An exposed β-strand offers a binder backbone hydrogen bonds but little shelter from water. That was the problem on reductive dehalogenase subunit A from a Rickettsiales bacterium, where the site was a strand flanked by loops rich in glycine and proline, with scattered charges. All structures and effects on binding described here came from computational prediction, not experiment.

Target, possibly a single domain of the protein: MRFKEFNIKEGASMMPYYKDPKDAEGKTWTFPDEWSKDEPLDTPYMSNASMRMFLDTLGYDPDFEDAGPVPAKEFIARSTQWLQKNIDKPSAEIPTTVDQNPGGPTMYSGGRPEGHMNQQIKAHNELARKIIAKYPEVTHFGFN

Starting binder: SEYDLLREAFKDKPKYLAALERAKREGDDSRYQPVLDPAGNPIVKAFLLIEDGDDEYYERFLVAPPGVHLPKPVDFDAYFNQ

A model of the two together, with the target as the first chain:
């Protein structure tokens, strides 16, 4: 059996959202008018696999394409609490496979360095707090 | 070329060769691209769909030319994020 549904985008970043005040049913997500110009060039971006692990670690649905945005204050609280609990507990390394032919190229595949989850959660927590400080209307973060 | 380096790296790995040839056949240039290591050496990053029996999954590769070795630990997100 083949999983042909994997033609979706290979990575995701965190986006700030709030409900469109002109939408009487409150169903439409929008983002601050200036976000497309103000988004930092170094905004964290993760592979789909890393994003699923990231969201699962914080207790969110890892199927981020279908789950929708999460409450921003809750995200900041959960990520802050996780960082405090894990300050001296780096996430385990997932070893990289290294294949080298003598005199030929070296292939590296898979793996995550020790502390990768700590680094990613810290980066997103810091970005989230900067966003809320600049855009107090933001109520949710989406991942896409 | 990036394709030539990958083909050499995958020469004894039929699943990876098949994935590379699929990406080339489908004309998806974003699936393998040059990138610099921290020392400024050009290497190749690749994000290829691997068929393994009944399963399909995407796999990330970094391939360094002969004589080039990536500093450890290897942080794939650093190379695959812009």

The binder's third strand paired with the target through backbone hydrogen bonds, Leu62 to target Tyr108 and Ala64 to target Thr106. Its first helix lay against target Pro105 and Met107, and its C-terminal loop ran past target Tyr108 and Pro113 toward Tyr45. Each design was compared with the parent sequence, meaning the best one so far.

## Design 1: positions 47 and 70

My read on p.Phe47Tyr/p.Leu70Ser was a probable loss in predicted affinity. In the parent sequence, Phe47 on the second strand touched target Glu10, while loop residue Leu70 rested against target Tyr108 and hydrogen-bonded to it through the backbone. Both changes added polarity at nonpolar side chains, but the variant could not be placed reliably, and neither could be singled out.

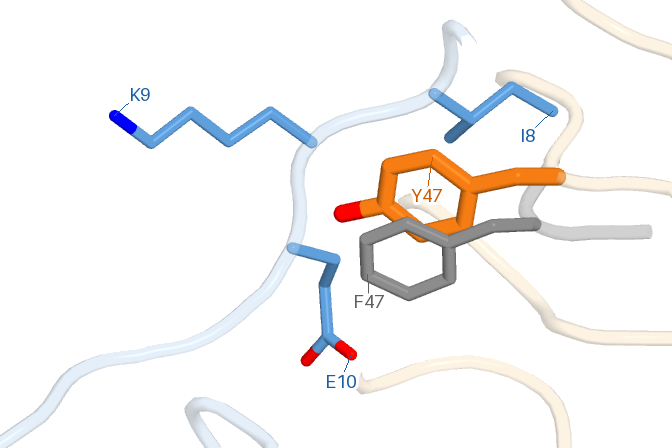
The p.Phe47Tyr change near target Ile8, Lys9 and Glu10, with the old side chain gray, the new one orange and target residues blue. These views use one predicted model apiece and draw its polar contacts as dashes; the text goes by what most predictions agree on, which may be fewer bonds.

## Design 2: position 76

For p.Phe76Tyr, the predicted effect on binding was unfavorable. The binder's Phe76, in the C-terminal loop, had lain across target Thr96, Tyr108, Ser109 and Gly110. An added hydroxyl may have been hard to accommodate in this version of the loop, though no dependable pose emerged to show it.

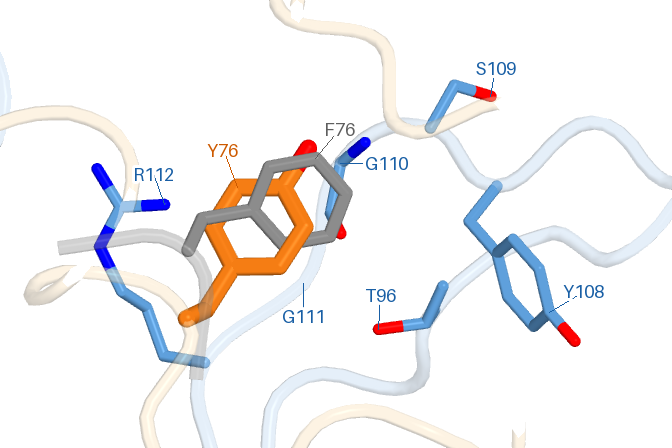
The p.Phe76Tyr variant laid onto the earlier pose, beside target Thr96 and Tyr108 through Arg112.

## Design 3: positions 51 and 73

Under p.Glu51Ser/p.Pro73Met, modelled binding was worse. Glu51, on the second strand, had no lasting target contact, whereas Pro73 met target Pro113. Losing proline may have loosened the binder's loop, but with paired changes and an uncertain pose, that remained a guess.

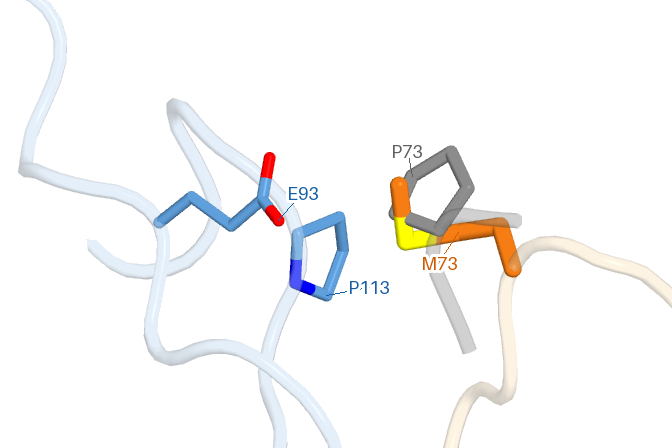
The p.Pro73Met change near target Glu93 and Pro113.

## Design 4: position 13

The p.Lys13Arg variant roughly kept its predicted affinity. Arginine, in the loop after the first helix, preserved lysine's salt bridge to target Asp99 but lost its packing against Asp99 and Met107. Either cation seemed adequate, and the parent sequence stayed.

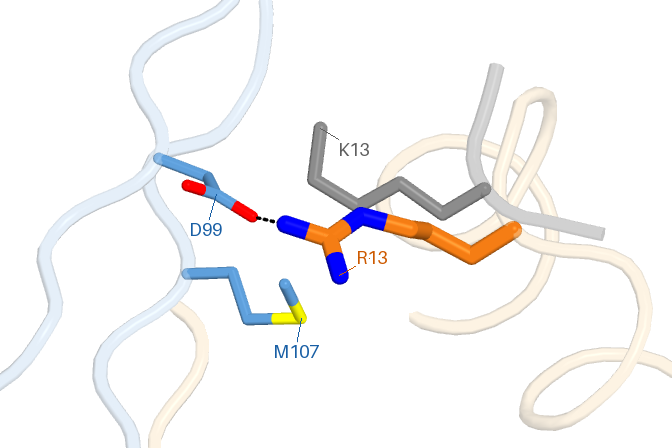
The p.Lys13Arg change beside target Asp99 and Met107.

## Design 5: positions 74 and 76

As I saw it, p.Val74Ile/p.Phe76Tyr was a gain for predicted binding. Val74 had touched target Tyr108, and the larger isoleucine reached Thr96 as well. Tyr76 gave up those residues, stayed against target Ser109 and Gly110, and made a backbone hydrogen bond with Gly111. Nearby, binder Asp77 switched from target His116 to Ser47.

Since tyrosine alone had fared worse, the benefit apparently depended on Ile74, which perhaps filled space the ring vacated. Both changes were carried forward.

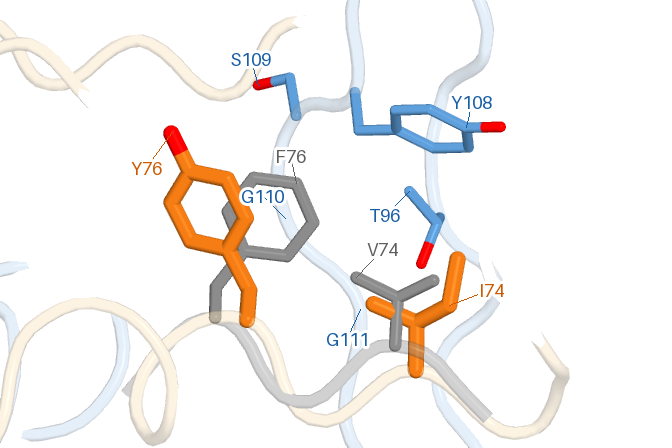
The p.Val74Ile/p.Phe76Tyr changes against target Thr96 and Tyr108 through Gly111.

## Design 6: position 60

The p.Arg60Val change was predicted to make the binder more potent at binding the target. Arg60, on the third strand, had formed a salt bridge and hydrogen bond with target Glu10 and touched Ser47. Valine only grazed target Tyr108 and Ser109, but binder Phe47 picked up target Lys9, Val63 regained Met107, and Asp77 recovered His116.

An exposed salt bridge can be worth little after desolvation, and a β-branched residue suits a strand, so valine may have helped its neighbors settle. It joined the parent sequence.

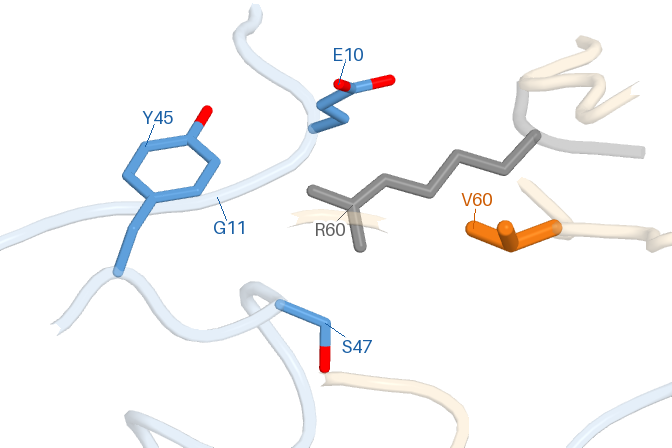
The p.Arg60Val change near target Glu10, Gly11, Tyr45 and Ser47.

## Design 7: positions 69 and 77

I read p.His69Gly/p.Asp77Tyr as a large loss in predicted affinity, and no reliable pose was found. Of these loop residues, His69 had merely brushed the target, while Asp77 had hydrogen-bonded to target Ser47, Ser50 and His116. A bulky ring could hardly replace a compact carboxylate there, although glycine might also have loosened the loop.

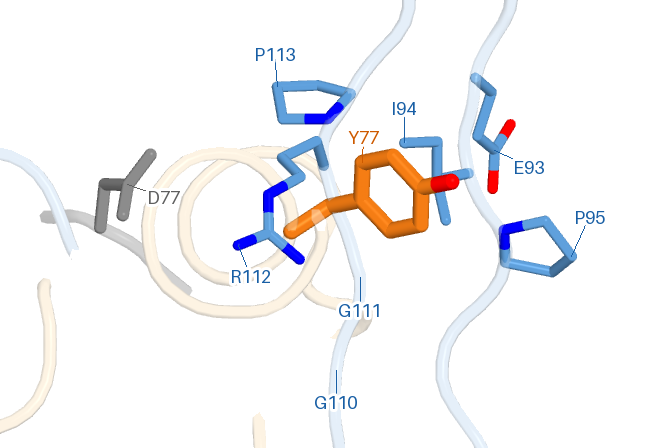
The p.Asp77Tyr variant laid onto the earlier pose, near target Glu93 through Pro95 and Gly110 through Pro113.

## Design 8: positions 9 and 59

With p.Ala9Leu/p.Glu59Lys, there was essentially no predicted effect. On the first helix, Leu9 kept alanine's contact with target Pro105 and added Met107, but binder Phe10, Lys13 and Val63 all lost Met107. On the third strand, Lys59 gave up glutamate's hydrogen bond to target Ser109. Contacts seemed traded more than added, and neither change was kept.

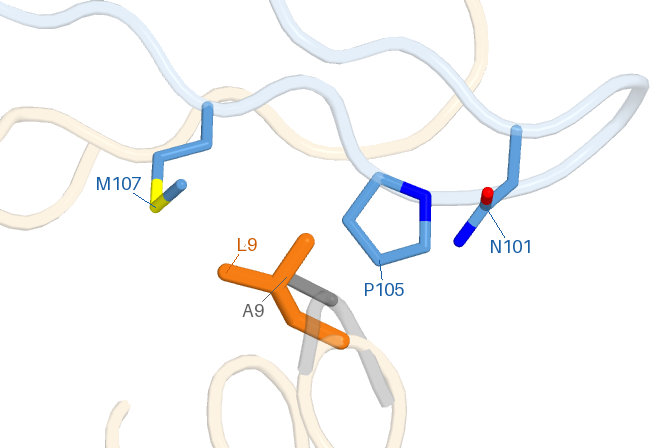
The p.Ala9Leu change near target Asn101, Pro105 and Met107.

## Design 9: position 75

Under p.Asp75Ala, binding was predicted to be worse. Asp75 had leaned on target Pro113, whereas alanine scarcely reached Thr96, and the neighboring Tyr76 lost its backbone bond to target Gly111. The longer, polar side chain probably helped hold this loop in register.

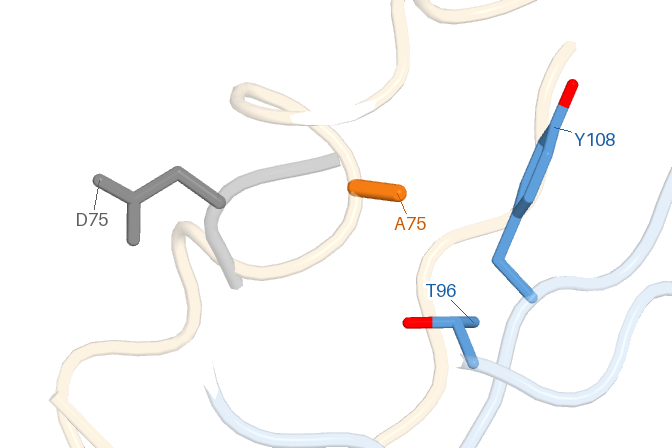
The p.Asp75Ala change near target Thr96 and Tyr108, with the old binder laid onto the new pose.

## Design 10: position 45

The p.Lys45Ala variant lost affinity in the model. Neither residue at this second-strand position held a steady target contact, so direct contacts did not explain the result. Binder Tyr76 lost its bond to target Gly111 and Asp77 its bonds to Ser47, suggesting an indirect effect on the loop that a new contact between binder Tyr58 and target Glu10 did not offset.

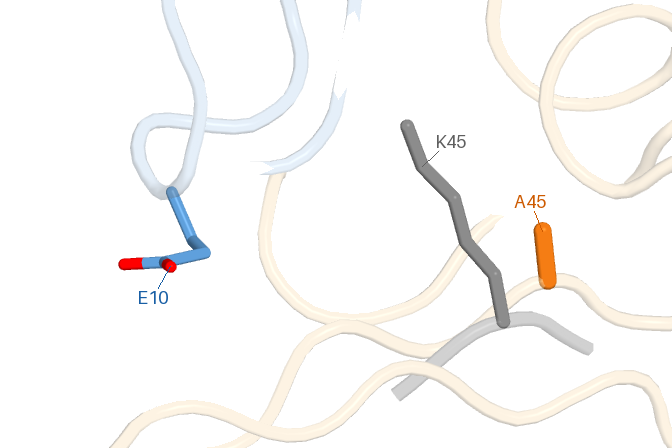
The p.Lys45Ala change near target Glu10.

## Design 11: positions 70 and 81

To my eye, p.Leu70Met/p.Asn81Arg was a gain in computed binding. Methionine preserved leucine's packing and backbone hydrogen bond with target Tyr108. Near the C-terminus, Asn81 had engaged target Tyr45, while the longer arginine bonded to the backbone of Leu41. Binder Pro66 also gained target Pro105, and Val63 lost Met107. The credit could not be divided, and both changes went forward.

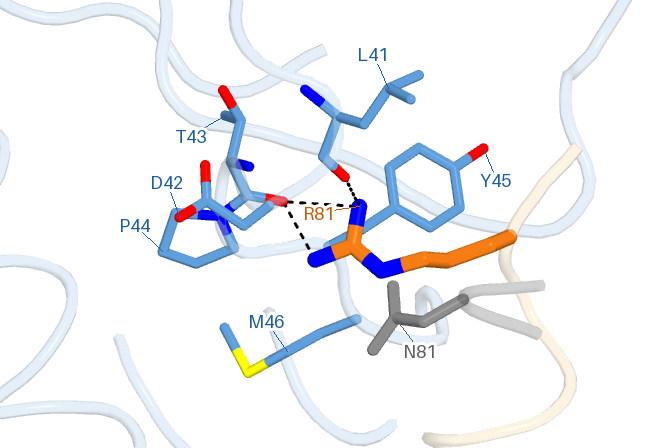
The p.Asn81Arg change beside target Leu41 through Met46.

## Design 12: positions 75 and 81

The p.Asp75Asn/p.Arg81Gln pair rendered the binder more potent in predicted binding. Asn75 retained the contact with target Pro113, suggesting that aspartate's shape mattered more than its charge. Gln81 released target Leu41 and hydrogen-bonded through its own backbone to Glu10 and Tyr45, perhaps seating the tail better. Both were kept, their separate contributions unknown.

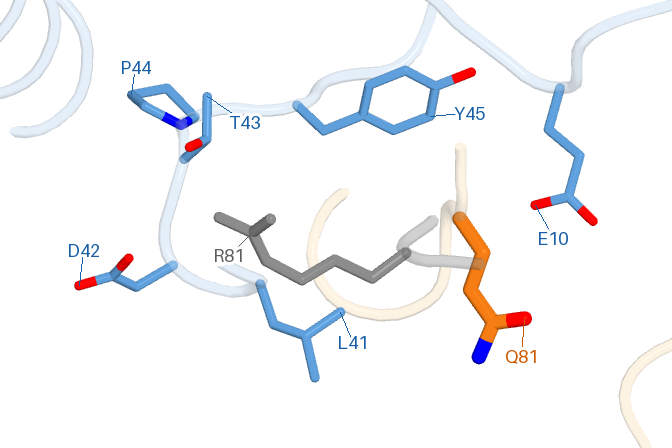
The p.Arg81Gln change near target Glu10 and Leu41 through Tyr45.

## Design 13: positions 77 and 80

My read on p.Asp77Ile/p.Phe80His was a steep drop in predicted affinity. Asp77 had by now added a salt bridge with target Arg112 to its hydrogen bonds, and Phe80 lay against target Glu10, Tyr45 and Ser47. In the variant the pose shifted, with Ile77 against target Thr96, Tyr108 and Ser109 and His80 lacking a steady partner. New packing apparently could not replace the polar network and the phenyl ring's contacts, though either loss might have dominated.

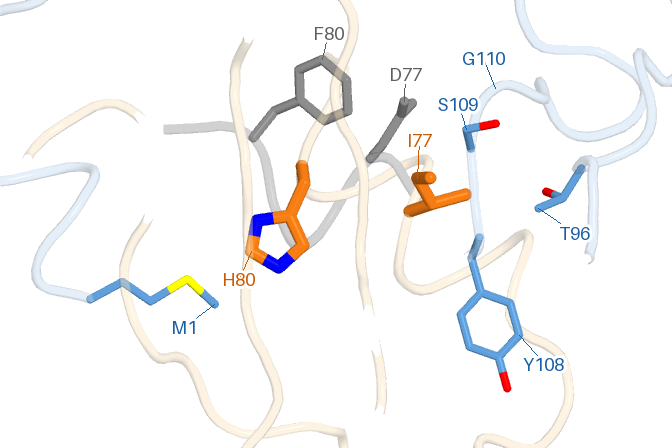
The p.Asp77Ile/p.Phe80His changes near target Thr96 and Tyr108 through Gly110, with the old binder laid onto the new pose.

## Design 14: position 72

For p.Lys72Tyr, the prediction was no real effect. Lysine had skimmed target Val98, and tyrosine only skimmed Val98 and Tyr108. This loop position seemed too peripheral for a ring to bury much surface, and lysine stayed.

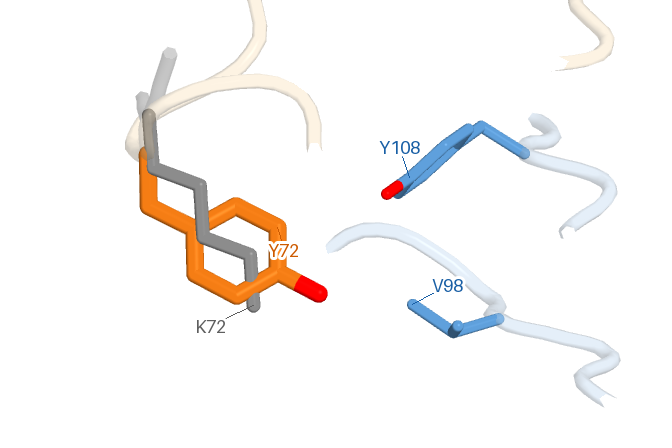
The p.Lys72Tyr change near target Val98 and Tyr108.

## Design 15: positions 5 and 76

Under p.Leu5Phe/p.Tyr76Phe, modelled binding was far worse. Phe5 still met target Pro105, although binder Glu8, on the same helix, lost it. Phe76 kept tyrosine's contacts, including the backbone bond to target Gly111, and added Tyr108. These small differences did not explain so large a drop. Either bulk on the helix or the missing hydroxyl could have contributed.

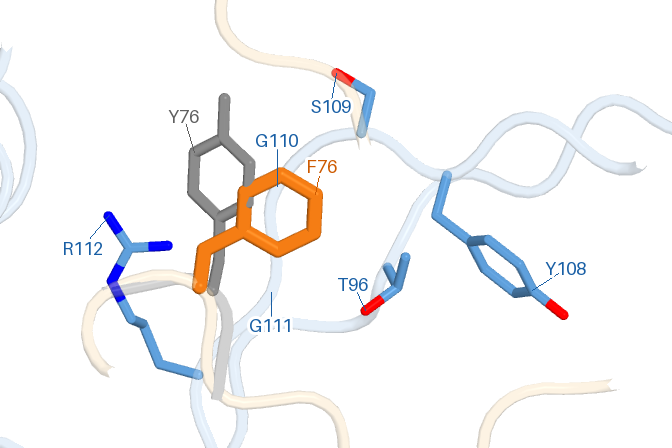
The p.Tyr76Phe change beside target Thr96 and Tyr108 through Arg112.

## Design 16: positions 47 and 58

The p.Phe47Gln/p.Tyr58Phe variant was predicted to lose affinity. Phe47 had spanned target Ile8, Lys9 and Glu10, but glutamine touched only Glu10. On the third strand, Phe58 kept tyrosine's contact with Ile8 and added Glu10. Binder Lys45 lost a salt bridge it had acquired with target Glu10, and Gln81 its hydrogen bond there. I suspected the missing ring at 47, though it was not tested alone.

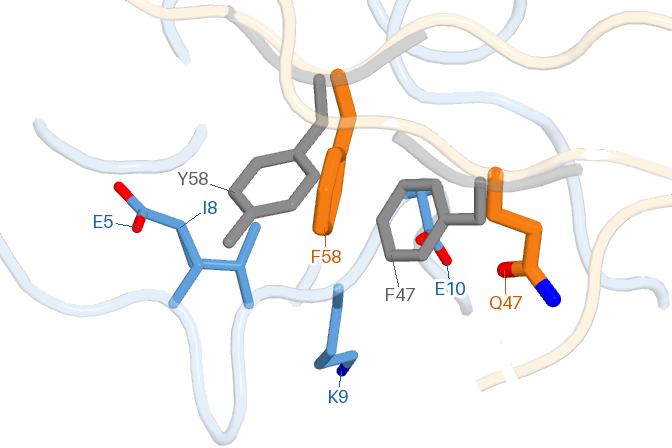
The p.Phe47Gln/p.Tyr58Phe changes near target Glu5, Ile8, Lys9 and Glu10.

## Design 17: positions 5 and 80

As I saw it, p.Leu5Ser/p.Phe80Gln was a large loss for predicted binding. Serine hardly reached target Pro105, which leucine had covered. Gln80 touched the same target residues as phenylalanine, Glu10, Tyr45 and Ser47, but a flexible amide presumably buried them less well than a ring. Nonpolar surface was lost at both ends of the interface, so neither change could take all the blame.

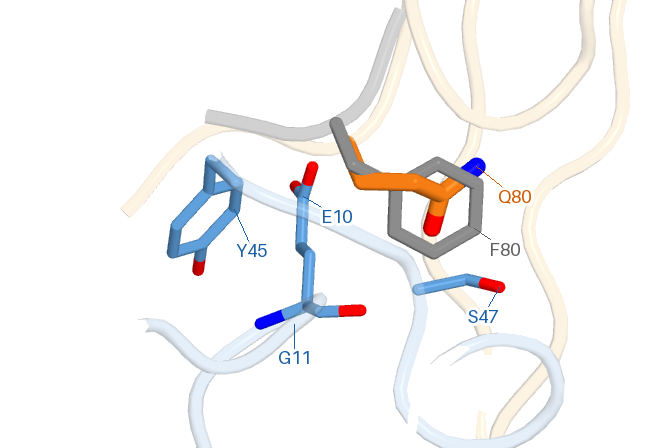
The p.Phe80Gln change near target Glu10, Gly11, Tyr45 and Ser47.

## What the target favored

The best binder was design 12, which carried p.Arg60Val/p.Leu70Met/p.Val74Ile/p.Asp75Asn/p.Phe76Tyr/p.Asn81Gln. It had a confidently modelled interface and was predicted to bind far better than the start.

Final binder: SEYDLLREAFKDKPKYLAALERAKREGDDSRYQPVLDPAGNPIVKAFLLIEDGDDEYYEVFLVAPPGVHMPKPINYDAYFQQ

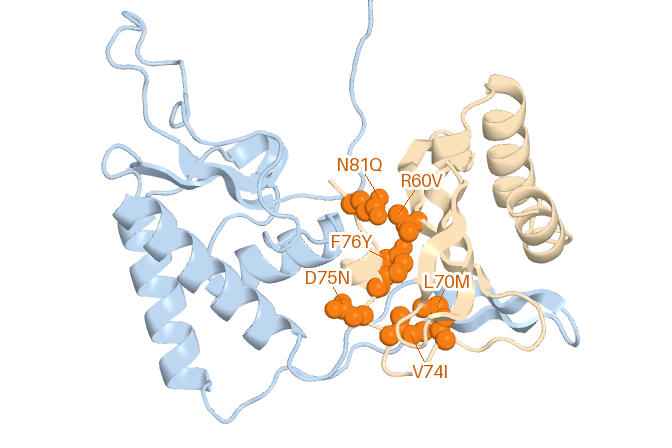
The final complex, with the target pale blue, the binder pale orange and side chains differing from the start as orange spheres.

The predictions favored a binder that kept its strand pairing through Leu62 and Ala64 and covered the adjacent nonpolar surface: Leu5 on target Pro105, Phe10 and Phe61 on Met107, and Met70 and Ile74 on Tyr108. They favored a cation at 13 for target Asp99, valine over arginine at 60, and lysine over alanine at 45. In the C-terminal loop, the preferred arrangement had Pro73 and Asn75 against target Pro113, Tyr76 accompanied by Ile74, a carboxylate at 77 among target Ser47, Ser50, Arg112 and His116, and Gln81 backbone-bonded to target Glu10 and Tyr45. Phenylalanines at 47 and 80 flanked target Glu10.

The predictions argued against alanine at 75 and tyrosine at 76 without Ile74. On the less certain evidence of paired changes, they also disfavored hydrophobic residues at 77, more polar ones at 47 or 80, and serine or phenylalanine at 5.